Scientist: A glutamate on one helix of the target is surrounded by all three binding loops of this nanobody. The target is the paired amphipathic helix protein SIN3 from Ceratobasidium sp. AG-Ba, possibly just one domain of it.

The target sequence is: MVAYTSDPAQMSILGVNDALNYLELIRSTYSDQPQKYNEFLAVMRDFKQHSASAVQSAARVADLFSDKPELVEGFNAFLPPGYRIQIGQEGNMVVITPNSV

The starting nanobody is: QVQLVESGGGSVQAGGSLRLSCAASGTTSSILTMGWFRQAPGKEREGVAALITYIGSTYYADSVKGRFTVSLDNAKNTVYLQMNSLKPEDTALYYCAARSRSGRGFLRPEDYDYWGQGTQVTVSA

In silico complex, binder last:
């Protein structure tokens, strides 16, 4: 059975300080694996430059942070409306798009 | 060092409502996620709802989705569980829990570090 988030946080809700705090949470969470932080920055660069779609970026983040669901939920706040990484009760992750409903 | 104290339990008829409170104290700024769990007699403790404090995202077990709402009052360091349309099967000892590090899921009791004493909810048919 999959637990659903009912609170779709949007990019416009988070300010610059919230984004910086999220990046610091990632960096500190993986302080013993700094490559995780660096890979996340690459994901964001590719998404911002339109080299990767929202779906591709979400899939990379779900894989990258598969053991840290709170970080995955933080990323959901930056996804466009209708896109979500859904996290099940057992930690499984599924990318939701407007077309997958 | 986090201490959690639940309140608001009691007896109610089916279809009624109760609001549980969980006051957190100690190093509350370190709390990443707050959760509500329940255990009925003869059953394993199961996750009910959870809230990630820094972003406000919420999770619910399917059995309570649409009836229960978890919320946070940052000023009071208190998380609430609003329980509406209560059913006899909701009868259980309800626990507040917190964790300061990410776990594998939000409704897994084994992923939580701090626990309250529990508050009894009894729903009569």

Colleague: Numbering sequentially along each chain, without an antibody scheme, that glutamate is E70. The binder's L32 and T33 in CDR1, I52 and Y54 in CDR2, and R99, S102 and F106 in CDR3 all reach it. Every structure and binding effect here is predicted by computation, not measured. Each mutant is compared with its parent, the best binder so far.

Scientist: Is the nanobody a worse binder after S102D and G103I?

Colleague: Yes, it is predicted to bind far worse, with no reliable placement on the target. In CDR3, S102 lies against target K68 and hydrogen-bonds to E70, while G103 grazes D67, P69 and E70. Aspartate may repel those acids and isoleucine may crowd them, but the two effects can't be separated.

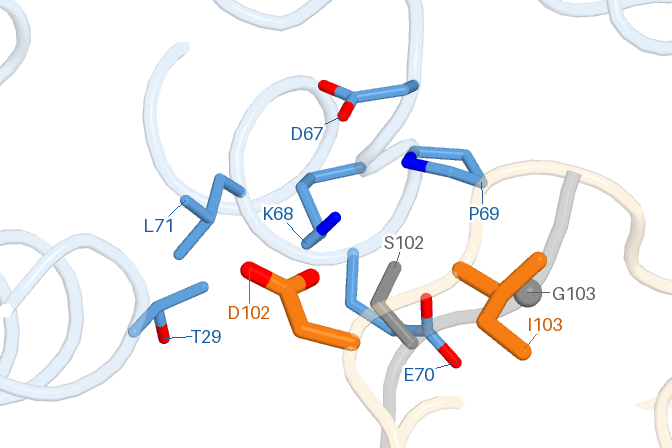
S102D and G103I, overlaid on the parent's pose near target D67 to L71, with old side chains gray, new ones orange and target residues blue. Each close-up shows one of several predicted models, with close polar atoms joined by dashes; the discussion ignores those that don't recur across predictions.

Scientist: How would you describe the impact of T33A with R104S?

Colleague: Strongly negative, most likely, as the model finds no convincing complex. Alanine lacks the hydroxyl that T33 offers target E70. Serine removes a positive charge from CDR3, where R104 brushes target P69, E90 and G91. Either loss could matter on this acidic surface.

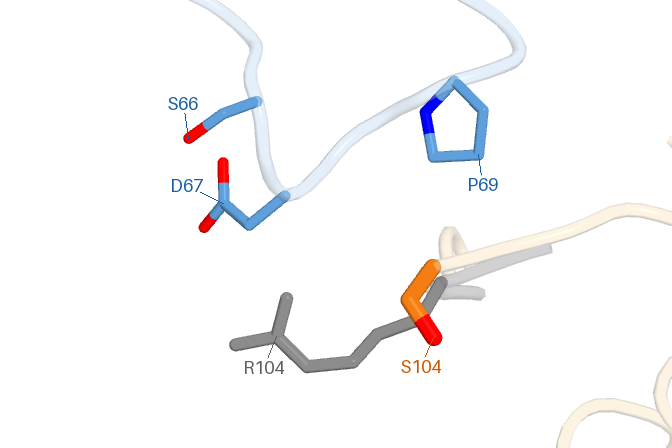
R104S, overlaid on the parent's pose near target S66, D67 and P69.

Scientist: Would R99K with R101K count as affinity maturation?

Colleague: Yes, predicted affinity improves, and this becomes the parent. K99 keeps the salt bridge to target E70, and position 101 has no steady contact before or after. The pose shifts: binder S102 gains a hydrogen bond to the E70 backbone, while I55 leaves target G74. The slimmer lysines may let CDR3 settle differently, though the contacts don't show which one helps.

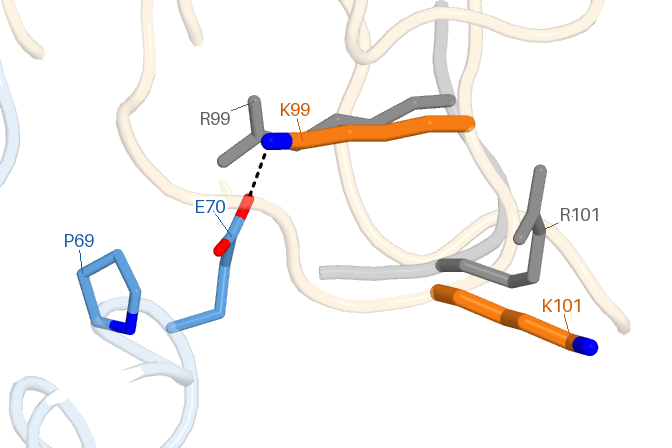
R99K and R101K, with target P69 and E70.

Scientist: Does a mutant with Y54F, K99R and K101R lose affinity?

Colleague: Yes, a large loss is predicted, and no dependable pose remains. In CDR2, Y54 rests against target Y22, L25 and G74 and hydrogen-bonds to the backbone of E70 and G74. Phenylalanine keeps the ring but drops the hydroxyl. Both arginines return too, so Y54F can't take all the blame.

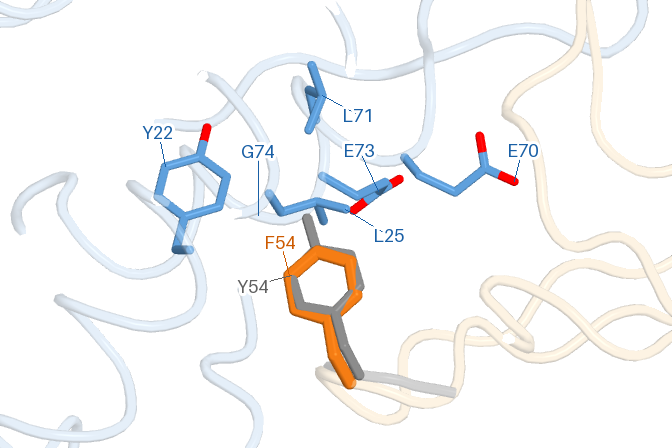
Y54F, with target Y22, L25, E70 and G74.

Scientist: Compared with the parent, does F106M with D111S improve binding?

Colleague: No, modelled binding declines sharply, and the binder's position is uncertain. F106 covers target P69, E70 and I87, and methionine trades its rigid ring for a flexible chain. D111 has no steady target contact but might support CDR3. This pair alone can't tell us which change hurts.

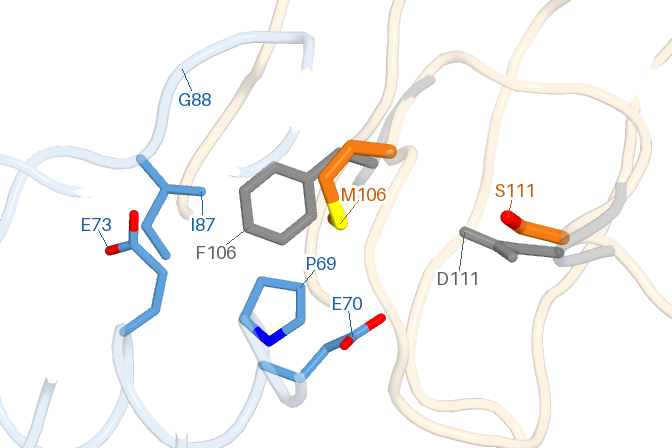
F106M and D111S, with target P69, E70, E73 and I87.

Scientist: True or false: L32F with L107A changes binding very little.

Colleague: False; predicted binding deteriorates badly, leaving no trustworthy pose. Binder L32 fits against target L25 and E70, and L107 against Q89. Phenylalanine may be too bulky for the first spot, or alanine too short for the second.

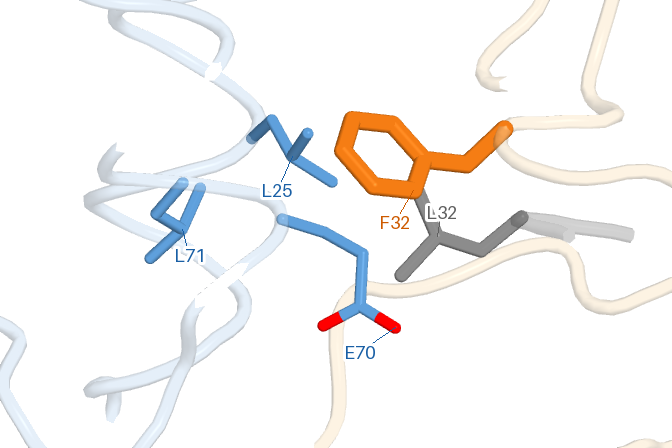
L32F, with target L25, E70 and L71.

Scientist: Is the binder worse after S102G and F106M?

Colleague: No, it is expected to bind far better, and both changes carry forward. G102 gives up serine's bonds to target E70 and hydrogen-bonds to K68 through its backbone. M106 still covers target P69 and E70 but trades I87 for Q89, adding a backbone-to-backbone hydrogen bond there. In the shifted pose, binder Y54 gains contact with E70 and a bond to the L71 backbone, while I55 replaces Y59 in packing on target E73.

Methionine is evidently acceptable at 106, so its earlier failure may reflect D111S or the serine then at 102.

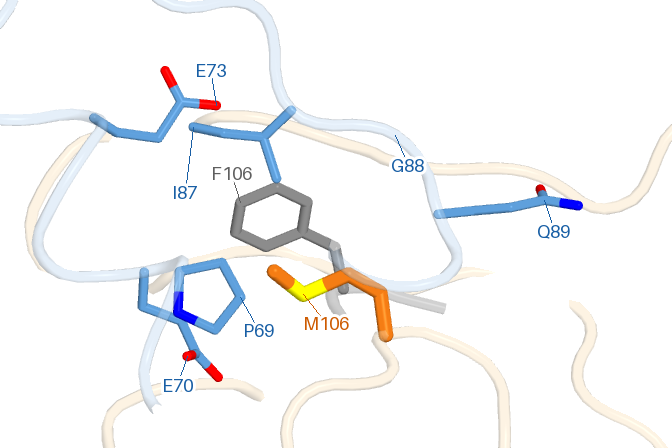
F106M, with target P69, E70, I87 and Q89.

Scientist: What is the impact of T53E, G56E and G102S?

Colleague: Very negative, most likely, with no credible binding arrangement. T53 and G56 in CDR2 make no steady contact, but two glutamates there could be repelled by target E70 and E73. Serine may also disturb the backbone bond from G102 to target K68.

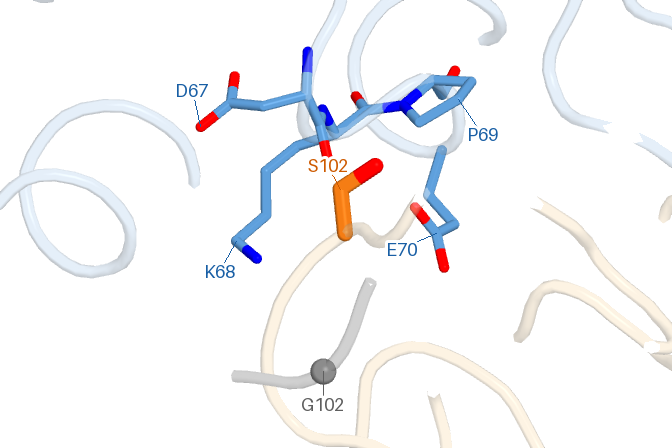
G102S, overlaid on the parent's pose near target D67 to E70.

Scientist: Would S57T, L107I and E110D mature affinity?

Colleague: Yes, computed affinity rises, making this the new parent. S57 only skims target E73, whereas T57 packs against it, plausibly through its extra methyl group. I107 meets target Q89 as leucine does, and position 110 has no steady contact either way. Threonine makes the visible difference, but it isn't tested alone.

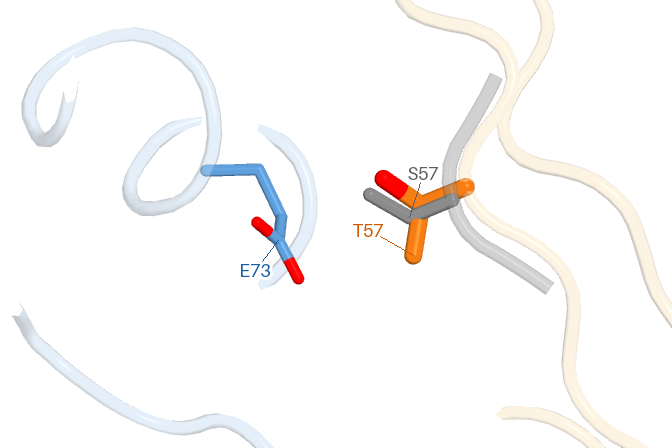
S57T, with target E73.

Scientist: Does the mutant with K99R and G102S lose affinity?

Colleague: Yes, the predicted loss is large. R99 keeps the salt bridge to target E70, and S102 swaps glycine's backbone bond for packing on K68 and a hydrogen bond to E70. Binder I52 and Y59 gain packing on target E73, but Y59 loses the hold it has in the parent on I87, G88 and Q89. I infer that lysine, glycine or both help the binder reach that stretch, and that another bond to E70 doesn't compensate.

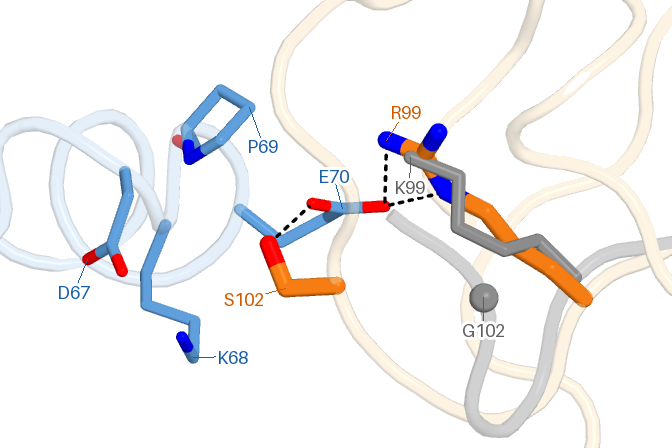
G102S and K99R, with the parent overlaid on the new pose near target D67 to E70.

Scientist: Is binding improved by Y54R, R104H and G105N?

Colleague: No, it declines steeply in the prediction. R54 keeps only target L25, losing tyrosine's packing on Y22, E70 and G74 and both backbone bonds. H104 still touches target D67 and P69, but exchanges arginine's bonds to the S66 and G91 backbones for one to E90. N105 packs on target E90, which glycine only grazes. The lost bonds probably outweigh these gains.

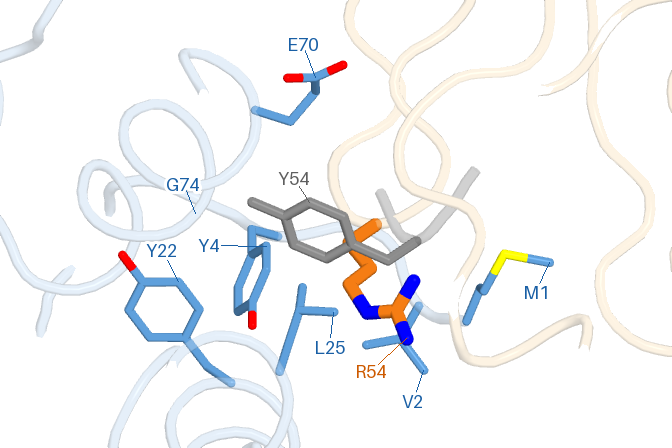
Y54R, with target Y22, L25, E70 and G74.

Scientist: True or false: T33Y with I55K makes little difference to binding.

Colleague: False; binding is predicted to deteriorate greatly, and the pose is unresolved. Tyrosine has a hydroxyl, but probably carries it too far out to reproduce T33's bond to target E70. I55 leans on target E73, and although lysine could in principle pair with that acid, the combination shows no benefit.

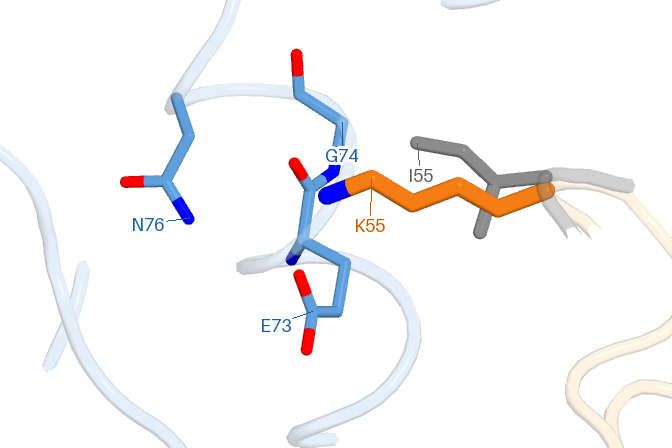
I55K, overlaid on the parent's pose near target E73, G74 and N76.

Scientist: Is it a worse binder after R104Q and I107H?

Colleague: Yes, much worse by prediction, with no well-defined complex. R104 spans target D67, P69 and G91 while bonding to the S66 and G91 backbones, and glutamine is shorter and uncharged. Histidine puts a polar ring where I107 meets target Q89. Either could loosen CDR3.

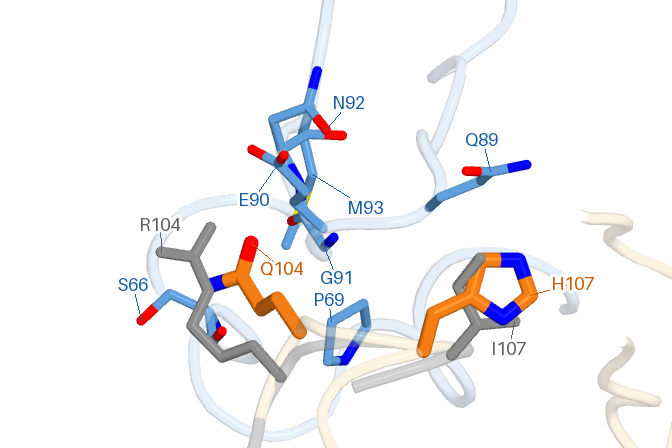
R104Q and I107H, overlaid on the parent's pose near target S66, P69 and Q89 to G91.

Scientist: How would you describe the impact of Y54W, S100G and G102A?

Colleague: Heavily negative, most likely. W54 keeps target Y22 and G74 and reaches L14 and F78, but loses L25, E70 and tyrosine's hydrogen bonds. G100 loses a faint touch on target K68, and A102 packs on K68 and L71 without glycine's backbone bond. The pose shifts, bringing new contacts that include a salt bridge from binder R104 to target D67, yet binder Y59 again leaves I87 to Q89. The added hydrophobic contact apparently can't make up for the losses.

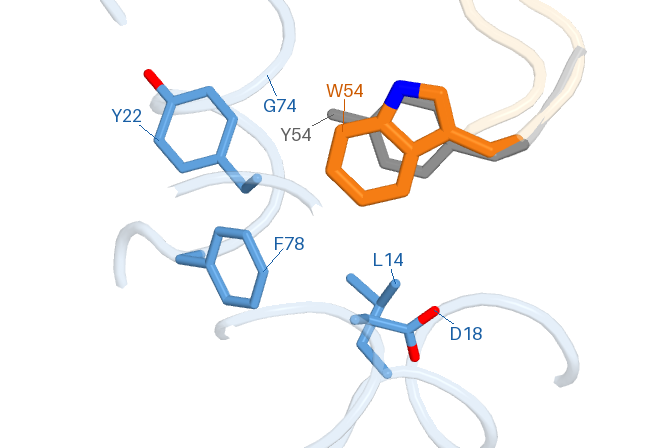
Y54W, with the parent overlaid on the new pose near target L14, Y22, G74 and F78.

Scientist: Would I52T, Y54V and S100G be affinity-maturing changes?

Colleague: No, they erode predicted affinity severely, and no pose is convincing. Threonine shrinks the side chain that I52 sets against target E70, and valine has neither the reach nor the hydroxyl of Y54. S100 hardly meets target K68, so I suspect the CDR2 changes, though glycine could also loosen CDR3.

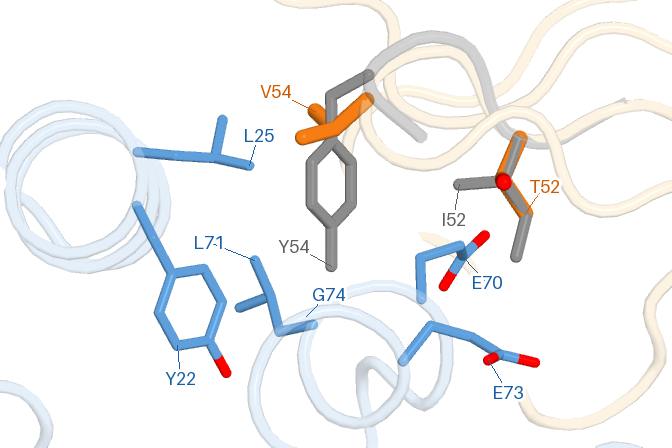
Y54V and I52T, overlaid on the parent's pose near target Y22, L25, E70 and G74.

Scientist: Does Y54W with G105I lose affinity?

Colleague: Yes, a major loss is expected, and the model can't place the binder with confidence. Tryptophan again removes Y54's hydroxyl and enlarges its ring. G105 sits lightly against target Q89, E90 and G91, where a branched side chain could crowd the target or strain CDR3.

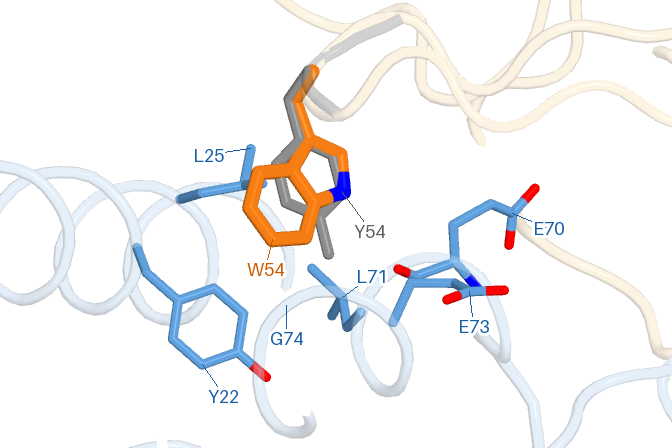
Y54W, overlaid on the parent's pose near target Y22, L25, E70 and G74.

Scientist: Against the parent, does Y54F with I107L improve binding?

Colleague: No, predicted binding declines, clearly though not drastically. F54 keeps the packing on target Y22, L25, E70 and G74 and adds L71, but the bonds to the E70 and G74 backbones disappear. L107 still meets target Q89. That points to the missing hydroxyl, although leucine may contribute.

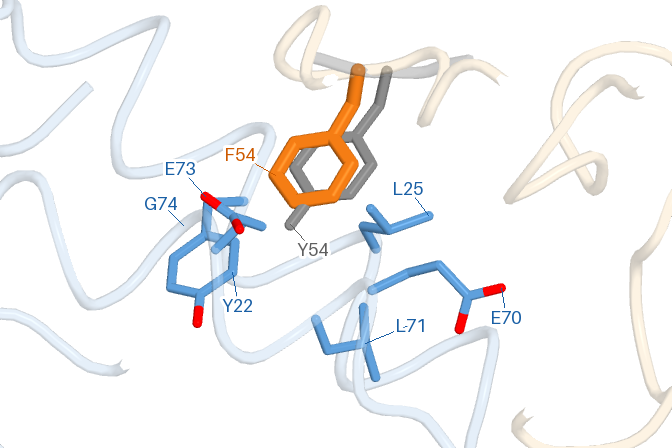
Y54F, with target Y22, L25, E70, L71 and G74.

Scientist: Which design is best overall?

Colleague: The one carrying S57T, R99K, R101K, S102G, F106M, L107I and E110D. It has a confidently modelled interface and is predicted to bind far better than the start.

Its sequence is: QVQLVESGGGSVQAGGSLRLSCAASGTTSSILTMGWFRQAPGKEREGVAALITYIGTTYYADSVKGRFTVSLDNAKNTVYLQMNSLKPEDTALYYCAAKSKGGRGMIRPDDYDYWGQGTQVTVSA

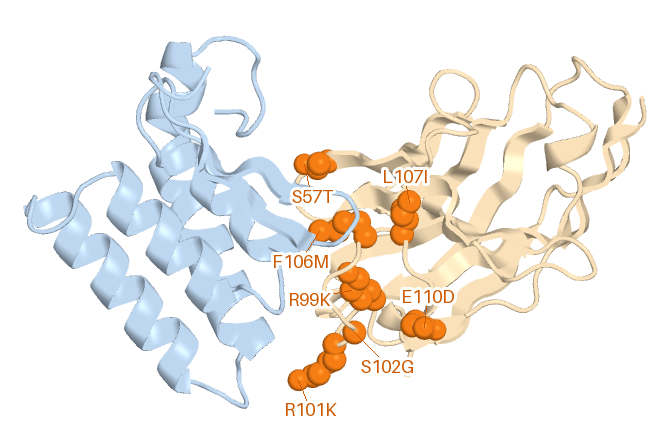
The final complex, with the target pale blue, the binder pale orange and side chains that differ from the start as orange spheres.

Scientist: So what does this target want from a binder?

Colleague: The predictions favor surrounding target E70 with a lysine at binder position 99, a small hydroxyl at 33 and aliphatic side chains at 32 and 52. They favor tyrosine at 54, which both packs against target Y22 and L25 and bonds to the helix backbone. Binder I55, T57 and Y59 attend to target E73, with Y59 also reaching I87 to Q89. In CDR3, they favor K101 and a glycine at 102 for backbone bonds to target K68, a long arginine at 104 bridging S66 and G91, and methionine and isoleucine at 106 and 107 against Q89.

They disfavor mutants that replace Y54, T33 or R104, add acids near this acidic patch, enlarge glycines 103 and 105, or give 102 a side chain again. Every change comes in combination, so these preferences are firmer as a pattern than at any single position.